# Shaping a minibinder against an intermediate filament rod

The target was an intermediate filament (IF) rod domain-containing protein from Anisakis simplex, possibly just one domain of it. The site was largely helical, with hydrophobic side chains set among charged ones.

Target sequence: MTESELNRFDEATKARLVDREKIDELLVQLSNIEAEINLLRRRIALLEEELMRIKKENQRLVGELQRARTDLDQETLNRIDYQNQVQTLQEEIDFIRRVQDQEIRELQAMAARDTTSENREFFKNELSSAIRDIRSEYDQVQSFHPENI

Starting binder, 67 residues: SNLAGMSRAELKREVRKLRVLMRLEEMKPLLEYALMQAIAHGDDDDDTIDEILDMMEEVAEMEAGLQ

In silico complex, binder last:
């Protein structure tokens, strides 16, 4: 070999070493990029699981809200029904009082009439009749059963 | 009695009870007047006074039964 040929072999060997170092650097960079991609893939999977968990909780909360609304609506209807029952009972009391007041006024008018023997006997008989009617009501009150609505 | 917590049937009974008590109290002055008239006019024949006294006793008995 000539001196010139030895120098060309030596420079070609150095060039291959430089290229090998560049290849090694690129392989390290490729490995780092692949590791980063794998990390990002794992993070995406975790976020997808978190999203699924949040969606499930949202569905559960919507279900609770719907049940709470239904319960509130039912309670409102029950309250209106109780209010109507109270009003009905108040009207019954008022009606009974008016009937009793009229009966008492009629008896008082009889008592204020001329006190002939016939009128006294009639008044006594009307009082006896009223007491029998009261006794009938008394007996019903004292015989109360829950089934007798 | 306390109206809260009572069923509709229980409330109706309490109303009827109060109505009977009110009627009994209203009968008392009428019976007293009838008795006074019977005494003043000498209606002690034919058990008239006794009948009025029996009615007054019956009113008192029913009122006591509701207390």
């Amino acid at each position: 070999m000539t001196e010139s040929e030895l120098n060309r072999f030596d420079e070609a060997t150095k060039a291959r070493l430089v290229d090998r170092e560049k290849i090694d650097e690129l392989l390290v960079q490729l490995s780092n990029i692949e590791a980063e991609i794998n990390l990002l893939r794992r993070r995406i999977a975790l976020l997808e699981e978190e999203l699924m968990r949040i969606k499930k909780e949202n569905q559960r909360l919507v279900g609770e809200l719907q049940r709470a609304r239904t319960d509130l609506d039912q309670e409102t209807l029950n309250r209106i029904d109780y209010q109507n029952q109270v009003q009905t009972l108040q009207e019954e009391i008022d009606f009974i009082r008016r009937v009793q007041d009229q009966e008492i006024r009629e008896l008082q008018a009889m008592a204020a009439r001329d006190t002939t023997s016939e009128n006294r006997e009639f008044f006594k008989n009307e009082l006896s009749s009223a007491i029998r009617d009261i006794r009938s009501e008394y007996d019903q009150v004292q015989s109360f059963h829950p089934e007798n609505i | 009695s306390n109206l809260a917590g009572m069923s509709r049937a229980e409330l109706k009974r309490e109303v009827r009870k109060l109505r009977v008590l009110m009627r009994l109290e209203e009968m008392k002055p009428l019976l007293e007047y009838a008795l006074m008239q019977a005494i003043a006019h000498g209606d002690d024949d034919d058990d008239t006074i006794d009948e009025i006294l029996d009615m007054m006793e019956e009113v008192a008995e029913m009122e006591a039964g509701l207390q």

All structures and binding outcomes here were computed, not measured. Each trial altered the running best, initially the starting binder, and was compared with it.

## Trial 1: R8P and V20I

Here R8P and V20I kept predicted binding steady. Binder Arg8 had grazed target Gln85, whereas proline rested against Gln85 and Tyr82. In the first helix, Ile20 kept valine's contact with target Glu137 but exchanged Tyr138 for Val141. Neither replacement was retained.

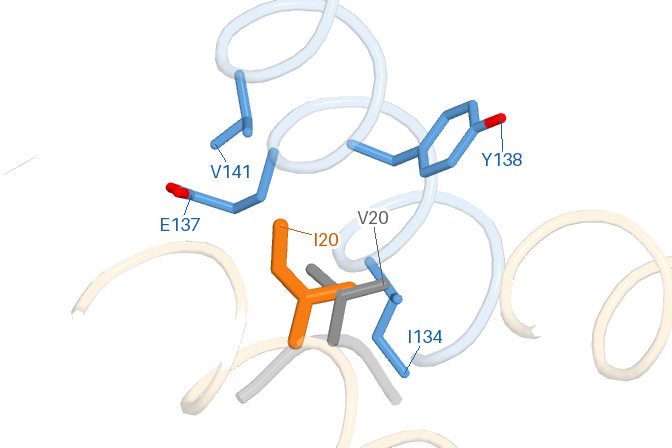
V20I near target Glu137, Tyr138 and Val141, with the old side chain gray, the new one orange and target residues blue. Throughout, dashed lines are the polar contacts of just the one model drawn; the text counts only contacts that most of the models share.

## Trial 2: E61L

In the presence of E61L, modelled binding appeared unaffected. Glu61, in the binder's second helix, had formed a salt bridge with target Arg135, while leucine found no lasting partner. The bridge seemed dispensable, perhaps because binder Glu58 also paired with Arg135. The running best stood.

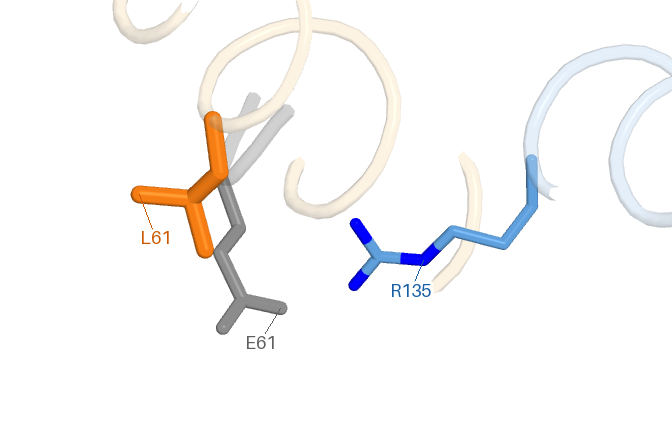
E61L beside target Arg135.

## Trial 3: K12Q and Y33V

The computed verdict on K12Q with Y33V was no change in binding. Binder Gln12 lost lysine's faint contact with target Leu89. Tyr33 had leaned on target Ala111 and hydrogen-bonded to its backbone, but the shorter valine only brushed Ala111 and Phe123. Binder Gln37 took up a bond to that backbone, possibly compensating. Both replacements were dropped.

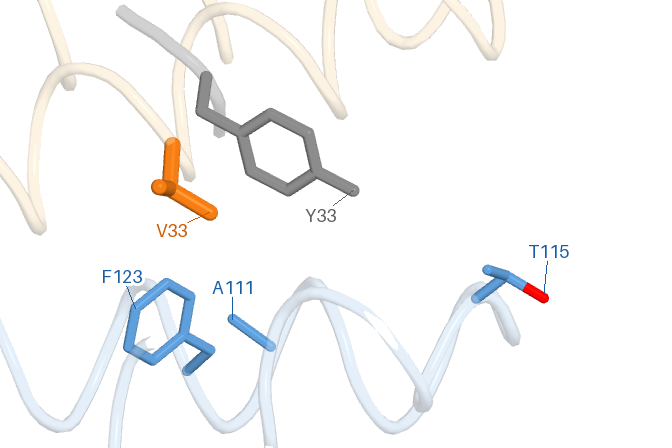
Y33V with target Ala111, Thr115 and Phe123.

## Trial 4: T48L

After T48L, the binder's predicted affinity matched that of the running best. Thr48, in the second helix, had skimmed target Glu121 and Lys124, and leucine lay against Arg120 and Lys124. Binder Ile52 lost its contact with Lys124, however, so the packing may merely have been redistributed. Threonine stayed.

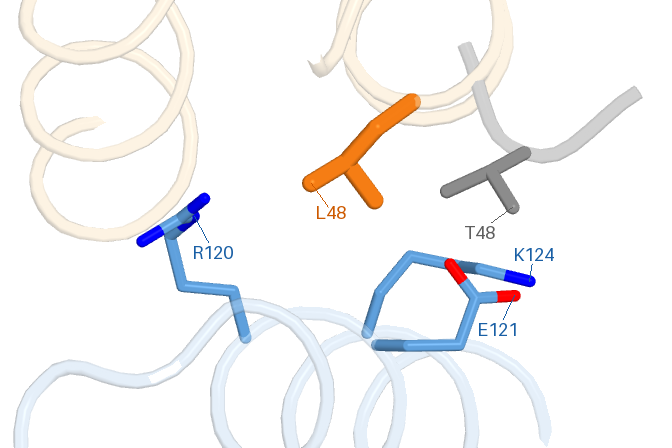
T48L among target Arg120, Glu121 and Lys124.

## Trial 5: R23K and E58D

The sequence containing R23K and E58D was predicted to bind with unchanged tightness. Binder Lys23 preserved arginine's contact with target Ile134 and salt bridge to Glu137, but lost Gln100. Binder Asp58 still paired with target Arg135 while giving up Ile131. Conserving the charges apparently sufficed, and the running best remained.

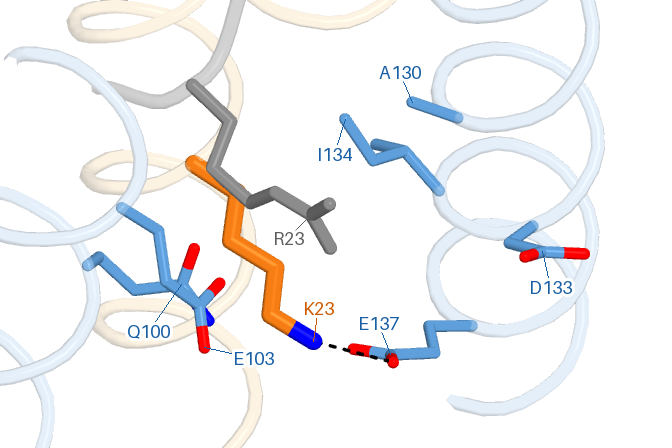
R23K with target Gln100, Glu103, Ile134 and Glu137.

## Trial 6: Q37D and M62F

Next to the running best, the variant with Q37D and M62F was predicted to bind far worse. Binder Gln37 had lightly touched target Thr115 and Arg120, while Met62 nestled against Ile134, Arg135 and Tyr138. The variant could not be placed reliably on the target and was discarded. A rigid ring may have fitted poorly where flexible methionine had sat, but the aspartate could also have been responsible.

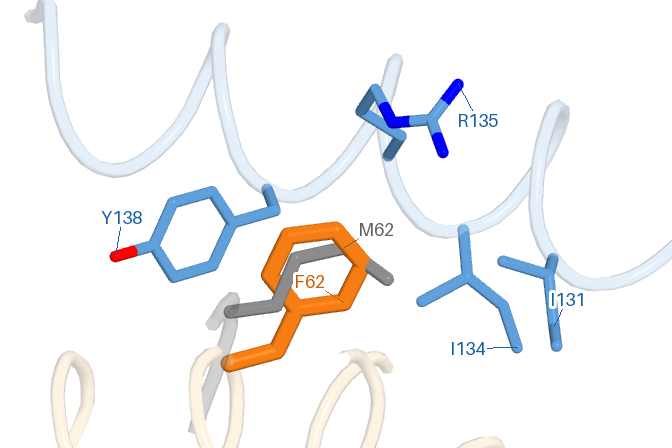
M62F with target Ile131, Ile134, Arg135 and Tyr138.

## Trial 7: V15I and E26A

Here V15I and E26A raised predicted binding. Both lay in the first helix. Valine had contacted target Ile93, and the larger isoleucine reached Leu89 as well. Ala26 kept glutamate's contact with target Ile104 while removing a negative charge close to Asp101. Fuller hydrophobic packing, less repulsion or both could explain the gain. This variant became the running best.

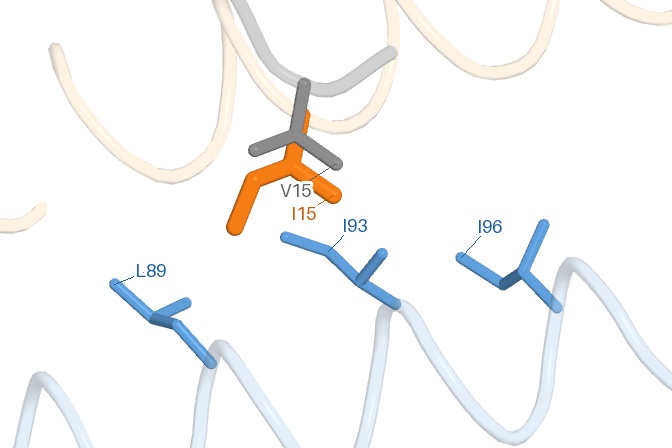
V15I beside target Leu89, Ile93 and Ile96.

## Trial 8: V20H and E51L

In the presence of V20H and E51L, modelled binding appeared greatly diminished. Binder Val20 had sat against target Glu137 and Tyr138, and Glu51 had formed a salt bridge with Lys124. No dependable arrangement of the complex emerged. A bulky, polar histidine may have crowded its site, and leucine could not pair with a charge, but their effects were not separated. Neither was kept.

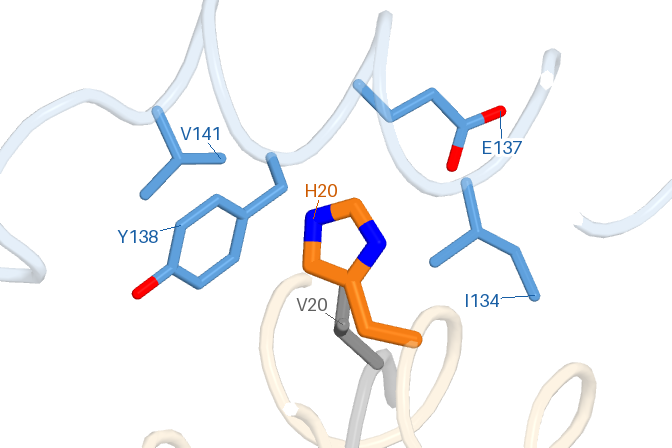
V20H with target Ile134, Glu137, Tyr138 and Val141.

## Trial 9: R19L

The computed verdict on R19L was improved binding. In the first helix, leucine preserved arginine's contact with target Ile96 and the backbone hydrogen bond to Gln100. Target Glu137 lost its salt bridges to binder Arg19 and Arg23 but gained one to Arg16, and binder Lys12 settled against target Leu89. Leucine probably suited the hydrophobic Ile96 better than a charged side chain did. It was carried forward.

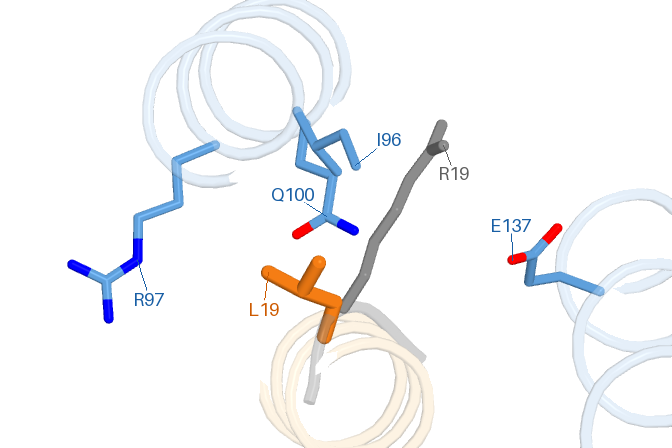
R19L with target Ile96, Arg97, Gln100 and Glu137.

## Trial 10: E63Q

After E63Q, predicted affinity was level with the running best. Neither glutamate nor glutamine at this second-helix position touched the target consistently, which probably explained the indifference. Binder Glu61 lost its bridge to target Arg135, again without evident cost. Glu63 stayed.

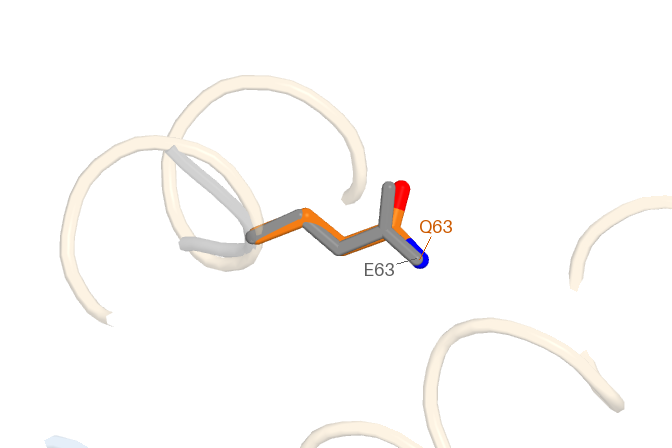
E63Q, with no target residue near enough to be drawn.

## Trial 11: L31I

The sequence containing L31I was predicted to bind much more loosely. Leu31, in the binder's first helix, had fitted against target Leu127 and Ile131, and the variant yielded no trustworthy bound structure. Isoleucine is as large as leucine but branches nearer the backbone, so the loss suggested a need for leucine's shape, in the interface or in the binder's own fold. Leucine was kept.

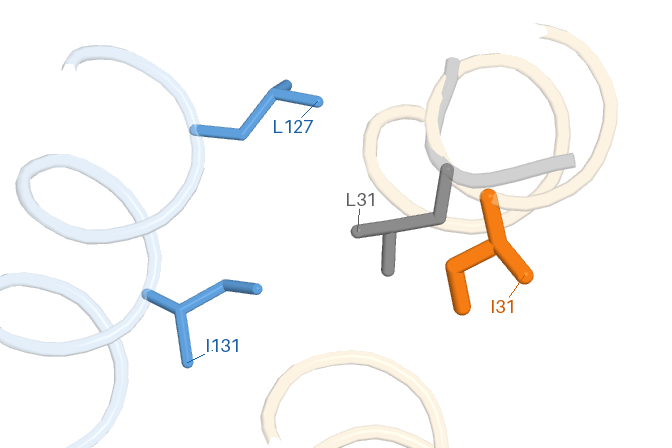
L31I near target Leu127 and Ile131, with the variant laid onto the earlier design's pose.

## Trial 12: V20I and M22E

Next to the running best, the variant with V20I and M22E was predicted to bind better. Binder Ile20 added target Val141 to its contact with Glu137. Met22 had only grazed target Arg97, whereas glutamate formed a salt bridge with it. Binder Lys12 also paired with target Glu92. V20I had brought no gain in trial 1, hinting at a role for Glu22, but its companion and background had differed. Both replacements entered the running best.

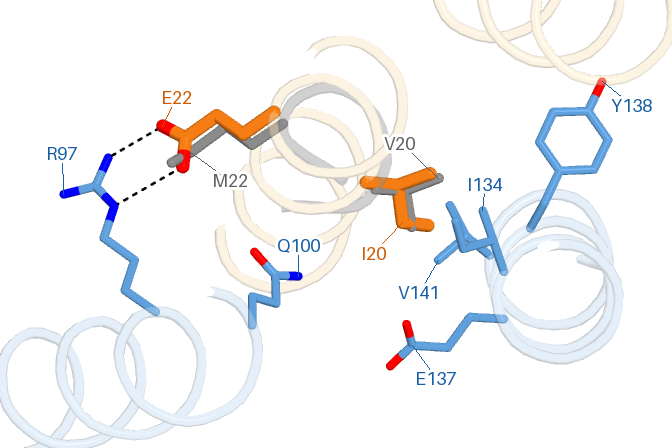
V20I and M22E with target Arg97, Glu137, Tyr138 and Val141.

## Trial 13: L18K and E58D

Here L18K and E58D left predicted binding steady. Binder Leu18 had made no persistent target contact, and lysine brought a positive charge near target Arg97, with no net penalty apparent. Binder Asp58 maintained the bridge to target Arg135. The pair was not adopted.

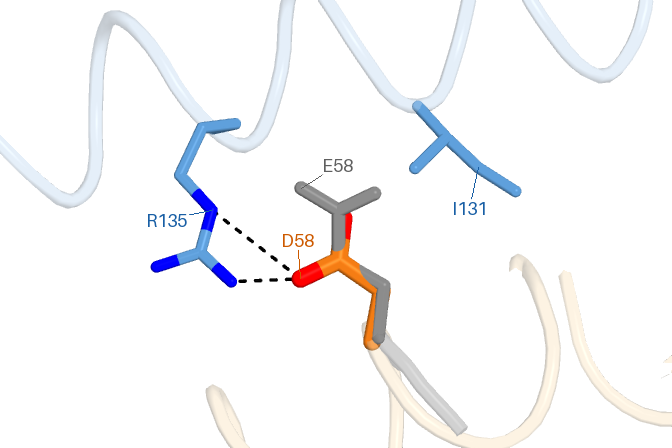
E58D beside target Ile131 and Arg135.

## Trial 14: L3I and E58D

In the presence of L3I and E58D, modelled binding appeared unaffected. Binder position 3, in a loop, had no stable target contact with either side chain. Asp58 once more paired with target Arg135, suggesting that either acid could serve there. The running best stood.

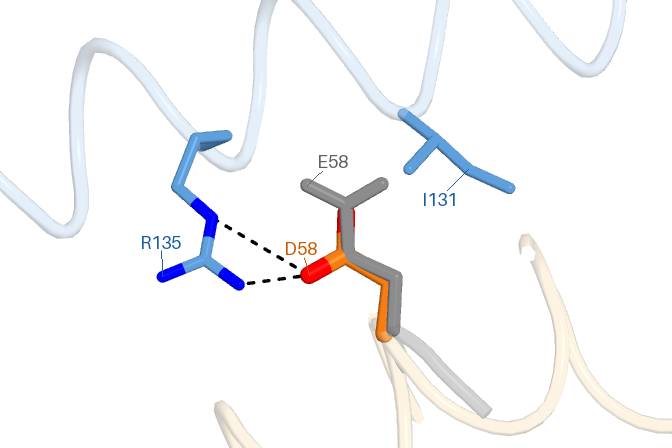
E58D with target Ile131 and Arg135.

## Trial 15: R13Y and E51R

The computed verdict on R13Y with E51R was steady binding. Binder Arg13 had hydrogen-bonded to the backbone of target Val141 and touched Phe144, while tyrosine lay against Val141 and Pro146. Reversing the charge at binder position 51 traded a bridge to target Lys124 for one to Glu121, plus a hydrogen bond to Asn125. New partners may have offset those lost. Neither replacement was retained.

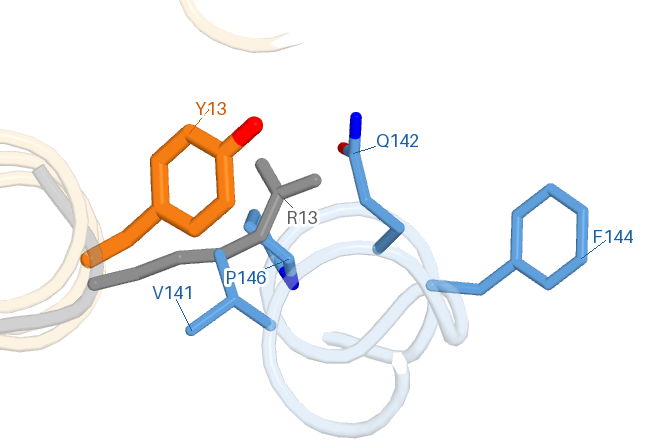
R13Y with target Val141, Gln142, Phe144 and Pro146.

## Trial 16: L30K

After L30K, the binder showed a large predicted loss of affinity. Leu30, in the first helix, had been surrounded by target Leu107, Gln108, Phe123 and Leu127. Lysine kept the last two and formed a salt bridge with Glu103, but lost Leu107 and Gln108. The bridge apparently could not repay the cost of placing a charge in a hydrophobic patch. The replacement was rejected.

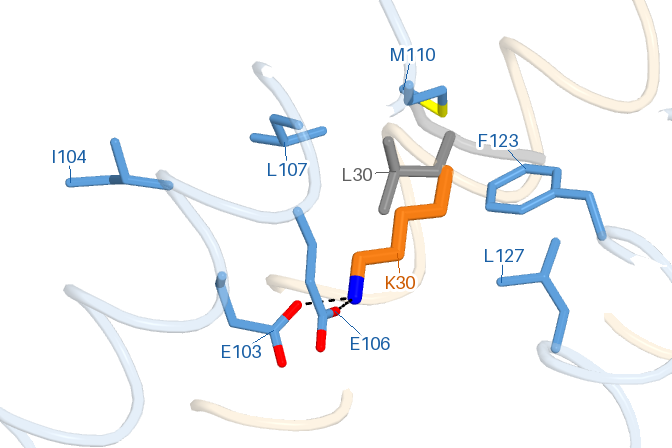
L30K with target Glu103, Leu107, Phe123 and Leu127.

## The final design

The best design came from trial 12. It carried V15I, R19L, I-for-V at position 20 (V20I), M22E and E26A, all in the first helix, and was predicted to bind far better than the start.

Final binder: SNLAGMSRAELKREIRKLLILERLEAMKPLLEYALMQAIAHGDDDDDTIDEILDMMEEVAEMEAGLQ

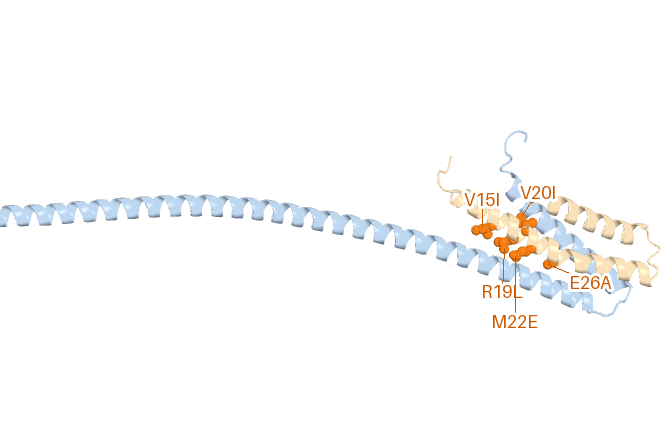
The whole final complex, with the target pale blue, the binder pale orange and side chains differing from the start as orange spheres.

## What this target wants from a binder

The predictions favored a hydrophobic center, with binder Met27, Leu30, Leu31, Met55 and Met62 covering target Leu107, Phe123, Leu127, Ile131 and Ile134. Leucine was preferred at positions 30 and 31, while Met27 and Met55 went untested. Further along, they favored binder Leu19 against target Ile96. Ile15 near target Ile93, Ile20 against Val141 and uncharged Ala26 near Asp101 were also favored, though only within paired replacements.

Around this center, the models suggested complementary charges: binder Glu22 facing target Arg97, a basic residue at position 23 facing Glu137, and an acid at position 58 facing Arg135. An additional salt bridge did not guarantee a predicted gain, and the one from binder Glu61 appeared expendable.

The clearest changes to avoid, according to the predictions, were lysine at binder position 30 and isoleucine at 31. The combinations Q37D with M62F and V20H with E51L were also strongly disfavored, although the responsible member of each remained unknown.